Fitting a helical minibinder to a Fusobacterium EIIA protein

How can a small protein cover exposed hydrophobic side chains while accommodating the charges around them? That was the problem posed by the ascorbate-specific PTS system EIIA component from Fusobacterium, where methionines, isoleucines and aromatic rings lay close to clusters of acidic residues.

The target sequence was: MLKNAVKGRVNIVENVNDWKEAITLAAKPLVEDGSVENSYIDAMIANVNKFGTYIVIAPKVAMPHSRPEDGVNKNCVSLLKVNEGVLFEGEEEKVYVFFVLGAVNSDSHIETLMELMELIEDEEKIDEIIEAGNVQEIMDLI

The starting binder, with 82 residues and two helices, was: QKLSEASRKRIRKRAPQHKISLIFLIEILFGGVVDDIADDDDDDDDESIEKLKKKIKQIIEILQKFLRIHNKYLESEIKRSQ

This is the structural model for those sequences.
Amino acid sequence: MLKNAVKGRVNIVENVNDWKEAITLAAKPLVEDGSVENSYIDAMIANVNKFGTYIVIAPKVAMPHSRPEDGVNKNCVSLLKVNEGVLFEGEEEKVYVFFVLGAVNSDSHIETLMELMELIEDEEKIDEIIEAGNVQEIMDLI
Amino acid sequence: QKLSEASRKRIRKRAPQHKISLIFLIEILFGGVVDDIADDDDDDDDESIEKLKKKIKQIIEILQKFLRIHNKYLESEIKRSQ
């Protein structure tokens, strides 16, 4: 389930230098727990350079991801909130919430993805996450 | 109704990006189904078939949610140019 999948992998930072740092910081807990390799971070950044801002899937929300063969060892998801937001090149509005997604296979990943899509679709809940003051408040909203 | 030029530019930018995200999502979701089939040693019983049907239904629901999210995003970009 989504709440258990992100546990210990939710972080808040005040600001970042750019979208590359946002992706790197969002993925850091997944590198530290062995879910993804550093090459996965490189692949996600390369994908944005190549394809543009396809990871901005809803207002205020990005879901960085790449292919399993780019360095995913386990199904995983993380959450980074950037309080000041991140403006991608060519976008008109800032992104505040970054869900890094890694997938290899399994039934549990499908259910986690279903819940993640439900969360991202809930604009009021996303706004509550953006306004949250600490990690526990975010965990209580999920 | 005629869309503004700004709205047309936003749609032209967003649609290819959304397609790329959808392709990645499809590959992740269906790659998981293929791997599950390969690992299943009891592949001819009703229980295995019902498990596969449930998984396919869940994938369809995820894709439907993603499409709703995309459609809402396009609507918000159109409204910004009003």

Every structure and binding outcome here was predicted by computation, and none was measured. Each mutant was made from the current lead, initially the starting binder, and compared with it.

L29K+D36P gave a large predicted loss. On the binder's first helix, Leu29 had grazed the target's Ile110 and Leu113, while Asp36 had sat near the like-charged target Asp107. The mutant could not be placed reliably. A lysine beside hydrophobic residues and a proline within a helix were both plausible causes.

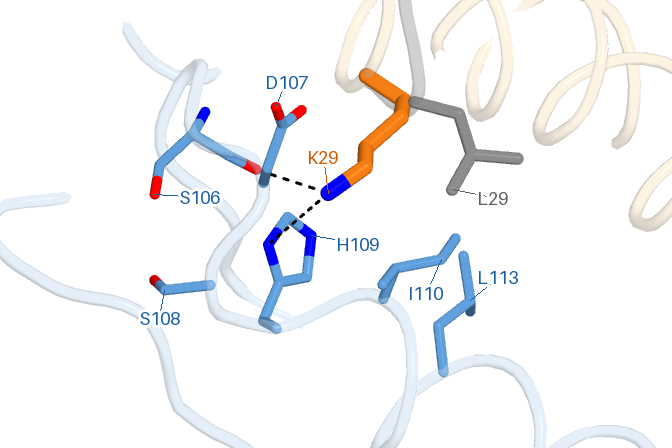
L29K is shown near target Ile110 and Leu113, with the old side chain in gray, the new one in orange and target residues in blue. Here and below, any dashes link polar atoms that lie close in one sampled model; the discussion ignores those that don't recur across predictions.

R14M+K55N ranked far worse. Binder Arg14 had formed a salt bridge with target Glu91, and Lys55, on the second helix, had paired with target Asp107 while lying against Ile110. No dependable binding mode emerged, perhaps because the mutant gave up charge pairs at both ends of the site.

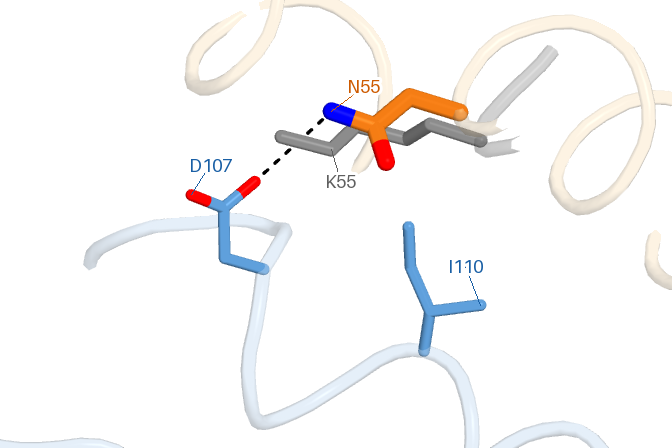
K55N is shown with target Asp107 and Ile110.

F24L+Q58E was predicted to be deleterious. The ring of binder Phe24 had reached target Phe51, Tyr54, His65, Ser66 and Arg67, whereas the smaller leucine kept only Tyr54. Binder Glu58 met target Ile110 and Met114 just as glutamine had, so the lost ring seemed the likelier cause.

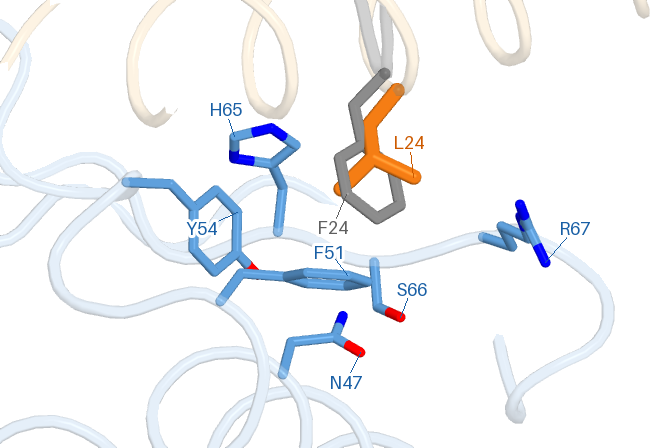
F24L is shown among target Phe51, Tyr54, His65, Ser66 and Arg67.

I20A+I62E was strongly disfavored by the calculation. Binder Ile20 had rested on target Phe51 and Tyr54, and binder Ile62 on target Ile110, Leu113 and Met114. The mutant had no trustworthy pose. Alanine presumably left the aromatic patch less covered, while glutamate brought a charge to a surface that could not replace its surrounding water.

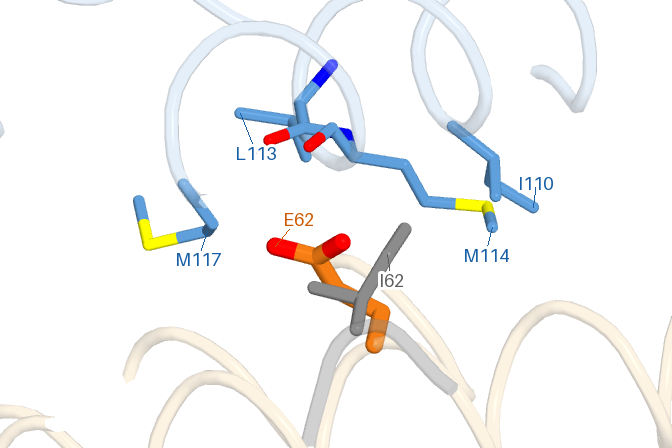
I62E is shown with target Ile110, Leu113, Met114 and Met117.

K13R+G32M produced a predicted gain and became the current lead. Binder Gly32 had only brushed target Asn105, but methionine extended across Ala103, Asn105, Ser106 and His109. Binder Arg13 kept lysine's hydrogen bond to the target's Gly90 backbone and its salt bridge with Glu91, and added packing against that glutamate. The binder's Asp36 and Lys55 also gained hydrogen bonds to target Ser106. Filling the space beside this loop probably helped, although neither substitution was tested alone.

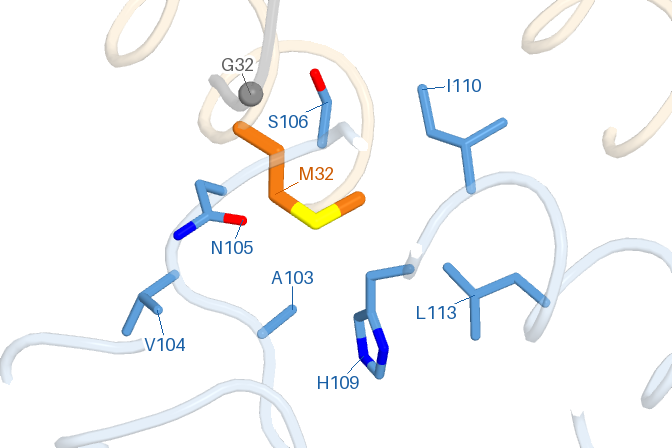
G32M is shown beside target Ala103, Asn105, Ser106 and His109.

R14L+E61R was computed to be highly unfavorable. Binder Leu14 lost arginine's salt bridge with target Glu91 and found no lasting partner, while binder Arg61 settled against target Met114, which glutamate had only skimmed. Contacts from the binder's Ile28, Met32 and Asp36 also thinned. As with the earlier methionine, the result suggested that a hydrophobic residue at position 14 was a poor match for the target's acidic loop.

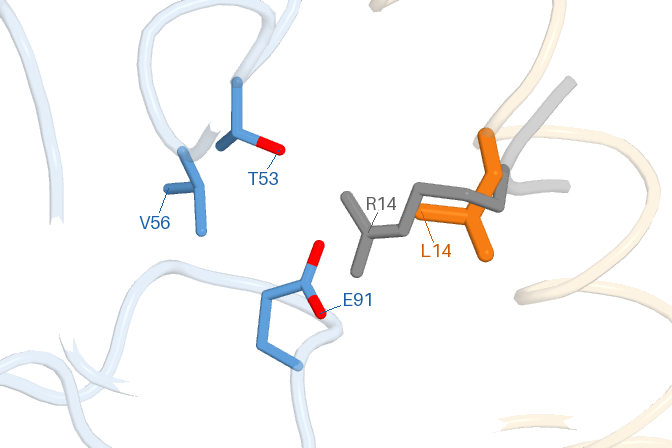
R14L is shown with target Thr53, Val56 and Glu91.

S21A+Y73F ranked better, and both substitutions were carried forward. Binder Ala21 gave up serine's hydrogen bond to the backbone of target Tyr54, and binder Phe73 covered the same target stretch as tyrosine, Val56 through Pro59. Elsewhere, the binder's Ile62 and Lys65 gained contact with target Leu113 and Met114, respectively. The local contacts did not explain the gain, though removing hydroxyl groups may have made burial less costly.

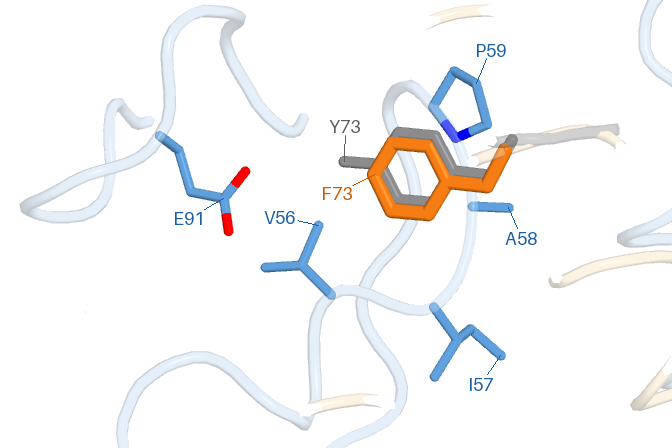
Y73F is shown against target Val56, Ile57, Ala58 and Pro59.

D35P+R68K was predicted to be neutral, so the current lead stayed. Binder residue 35 lay at the fringe of target Val104 as either aspartate or proline. Binder Lys68 preserved arginine's packing and salt bridge with target Glu121, suggesting that either positive side chain could serve there.

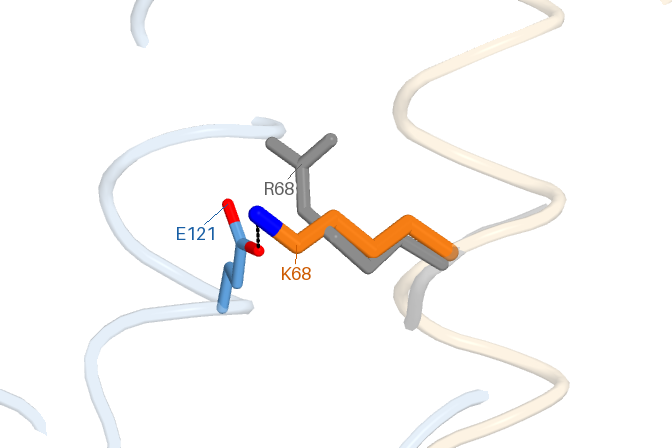
R68K is shown with target Glu121.

E61Y+R68H ranked about the same as the current lead and was not kept. Where binder Glu61 had made glancing contact with target Met114, tyrosine lay against Met114 and Glu118 and hydrogen-bonded to the latter. Binder His68 replaced the salt bridge to target Glu121 with a hydrogen bond, and binder Lys65 took up that charge pairing while losing other packing. These exchanges may have cancelled out.

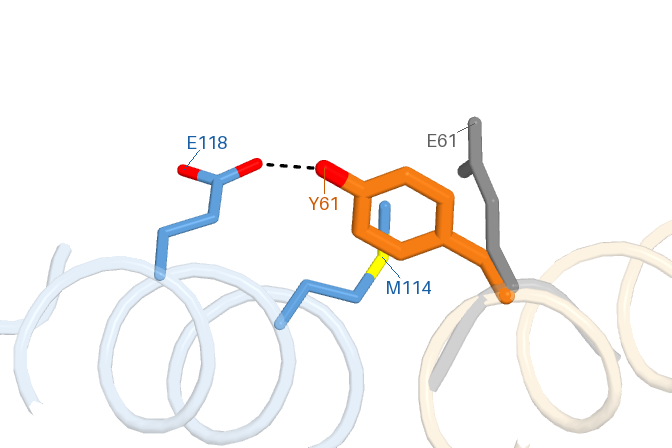
E61Y is shown with target Met114 and Glu118.

F24H+L25F was favored by the calculation and became the current lead. Binder Leu25 had made no consistent contact, but phenylalanine reached target Met63 and Met117, whose flexible, sulfur-containing side chains suit aromatic rings. Binder His24 retained target Phe51 and Tyr54 but lost His65, and the salt bridge from binder Glu27 to target Arg67 disappeared. The new hydrophobic contact plausibly outweighed those losses, although the two substitutions were not separated.

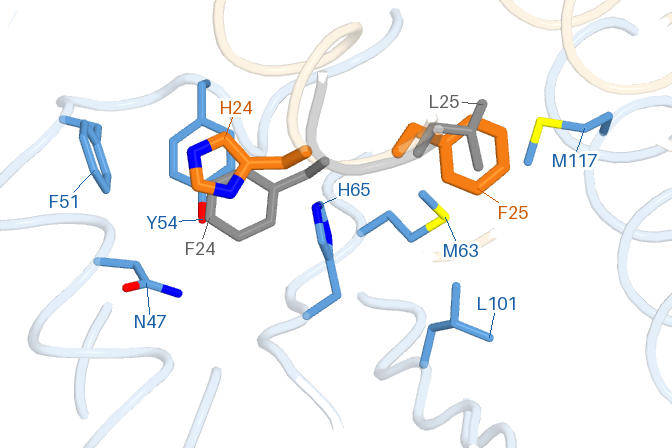
F24H+L25F is shown with target Phe51, Tyr54, Met63, His65 and Met117.

M32S+Q58Y led to a predicted loss. Binder Ser32 still touched target Asn105 and Ser106 but lacked methionine's reach to Ala103, His109 and Leu113. Binder Tyr58 added target Met114 to glutamine's contact with Ile110. That addition apparently could not make up for shortening residue 32.

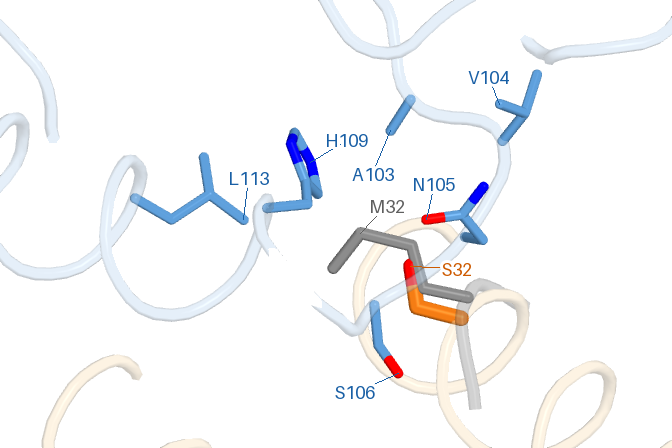
M32S is shown among target Ala103, Asn105, Ser106, His109 and Leu113.

G31K+Q58E brought no appreciable predicted change and was set aside. Unlike glycine, binder Lys31 reached the target, touching Pro68 and forming a salt bridge with Glu69. Binder Glu58 stayed against target Ile110. A charge pair at the rim may have added little because water competes well for exposed charges.

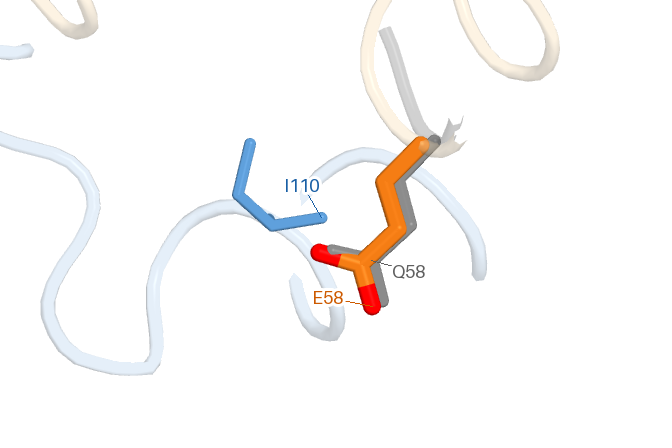
Q58E is shown with target Ile110.

H24F+I62W was predicted to be strongly deleterious. The restored binder Phe24 added target Asn47, His65 and Arg67 to histidine's partners. Binder Trp62 shifted from isoleucine's seat on target Ile110 and Met114 to Leu113, Met114 and Met117, hydrogen-bonding to the Leu113 backbone. Meanwhile, the binder's Phe25, Ile28 and Met32 lost target Met117, His65 and His109, respectively. Since earlier leads had carried Phe24, crowding by the bulky tryptophan seemed the likelier explanation.

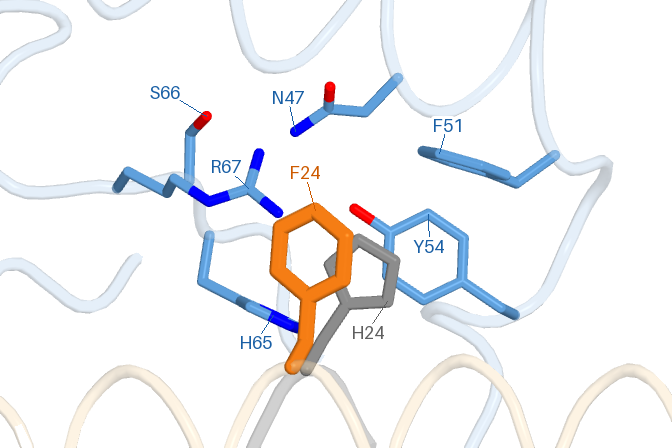
H24F is shown among target Asn47, Phe51, Tyr54, His65 and Arg67.

For R13K+F25D, the predicted loss was large. Binder Arg13 had engaged target Thr53, Gly90 and Glu91, and binder Phe25 had covered target Met63 and Met117. The mutant's position on the target was uncertain. Lysine at 13 had been compatible with the starting complex, so suspicion fell mainly on placing aspartate opposite the methionines.

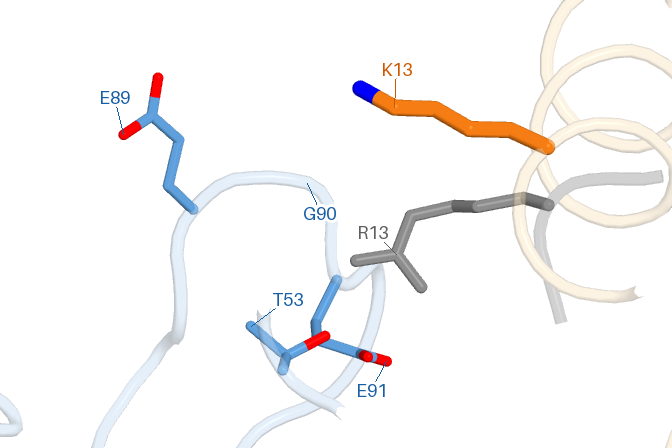
R13K is shown laid onto the earlier design's pose, near target Thr53, Glu89, Gly90 and Glu91.

R13K+H24L ranked worse. Binder Lys13 held on to target Gly90 but lost arginine's hydrogen bond to Thr53 and salt bridge with Glu91. Binder Leu24 met target Phe51 and Tyr54 as histidine had. Arginine's broad guanidinium group seemed better able to link several partners, although leucine at 24 had also appeared in an earlier loss and may have contributed.

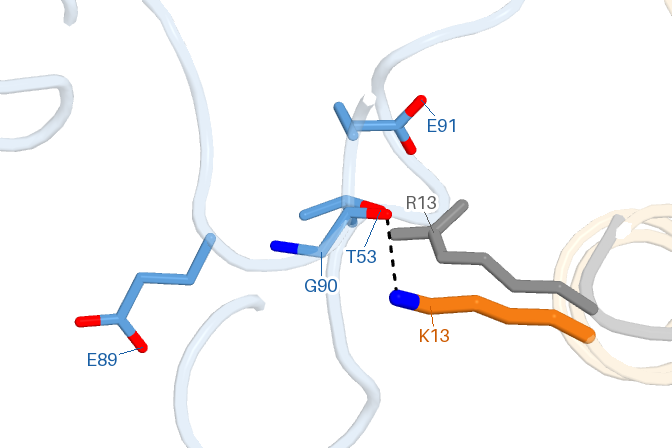
R13K is shown with target Thr53, Glu89, Gly90 and Glu91.

The calculation heavily disfavored D36L+I62E. Binder Asp36 had hydrogen-bonded to both the backbone and side chain of target Ser106, which a leucine side chain cannot do, and binder Ile62 had lain against target Ile110 and Met114. Once again, a mutant carrying Glu62 yielded no reliable complex, consistent with a penalty for burying charge there.

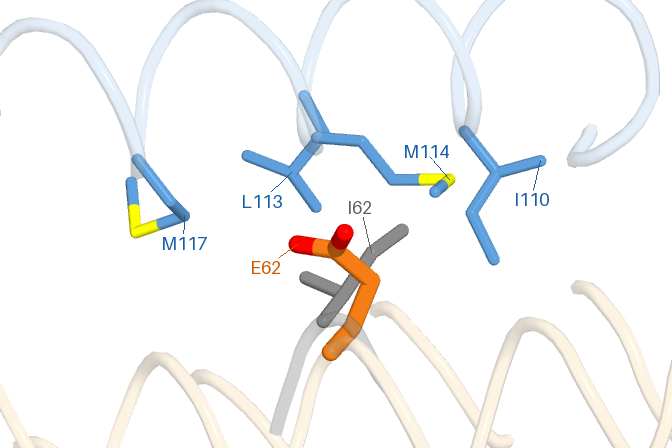
I62E is shown opposite target Ile110, Leu113, Met114 and Met117.

I69T+F73I was computed to be very unfavorable. Binder Thr69 kept isoleucine's contacts with target Ala58, Ile120 and Glu121 and hydrogen-bonded to the Ile57 backbone, but lost Met117. Binder Ile73 touched the same residues as phenylalanine, while binder Arg13 lost its hold on target Thr53 and Gly90. The smaller side chains may have filled this hydrophobic region less well and unsettled the neighboring helix.

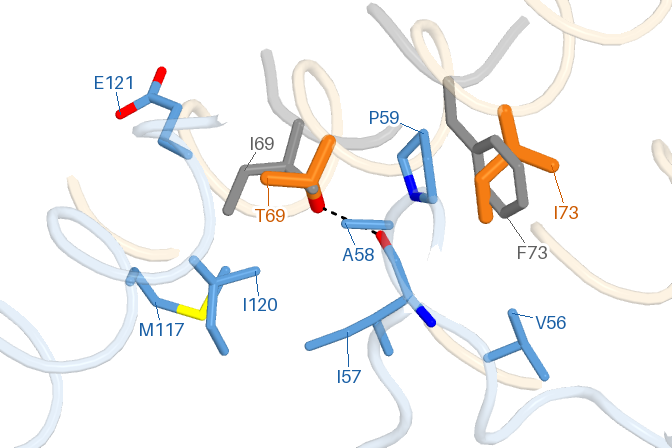
I69T+F73I is shown with target Val56 through Pro59, Met117, Ile120 and Glu121.

D36Y+S76D ranked far worse. Binder Tyr36 lost aspartate's hydrogen bonds and only grazed target Ser106 and Asp107. Binder Ser76 had lightly touched target Pro59, whereas aspartate sat near the negative charge of target Glu123. Lost hydrogen bonding and added repulsion could both have contributed.

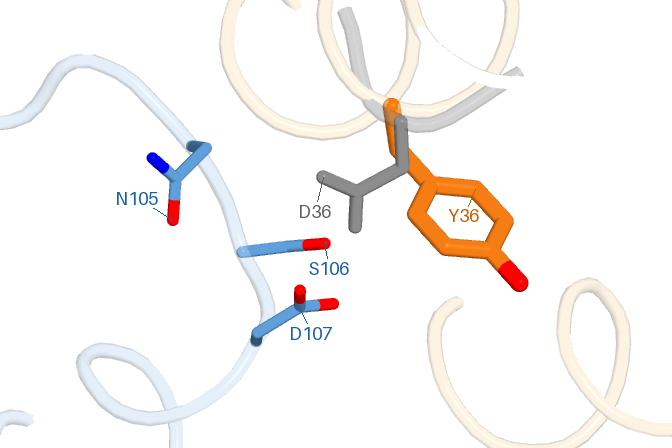
D36Y is shown with target Asn105, Ser106 and Asp107.

The best design overall carried K13R+S21A+F24H+L25F+G32M+Y73F. It ranked far better than the starting binder, and its interface was predicted with confidence.

Its sequence was: QKLSEASRKRIRRRAPQHKIALIHFIEILFGMVVDDIADDDDDDDDESIEKLKKKIKQIIEILQKFLRIHNKFLESEIKRSQ

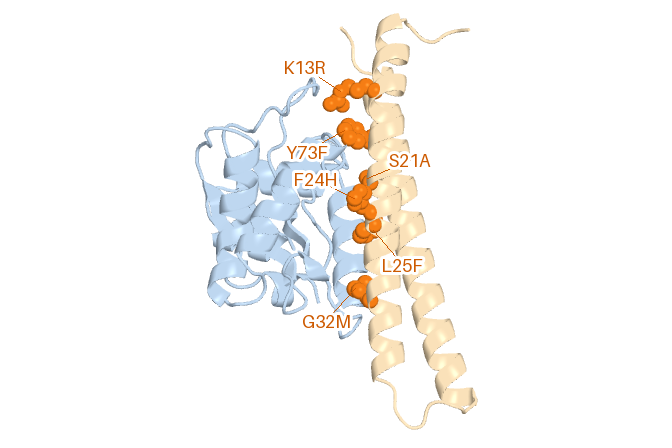
The final complex is shown with the target in pale blue, the binder in pale orange and the side chains that differ from the start as orange spheres.

Because substitutions came in pairs, the lessons for single positions remained inferences. The predictions favored a hydrophobic center of well-matched size. On the binder's first helix, this meant Ile20, a small Ala21 and a ring at 24 facing the target's Phe51 and Tyr54 patch, phenylalanine at 25 reaching target Met63 and Met117, and a long methionine at 32 spanning target Ala103 to Leu113. On the second helix, it meant isoleucine at 62 against target Ile110 and Met114, isoleucine at 69 against Met117 and Ile120, and phenylalanine at 73 over Val56 through Pro59.

Around that center, the predictions favored binder arginines at 13 and 14 for target Glu91, aspartate at 36 and lysine at 55 for target Ser106, and a positive or hydrogen-bonding residue at 68 for target Glu121. Binder positions 31, 35, 58 and 61 tolerated some change. The changes to avoid, by these calculations, were charges at 25, 29 or 62, excess bulk at 62, smaller side chains at the hydrophobic contacts, hydrophobic replacements at 14 or 36, and an added acid facing the target's acidic rim.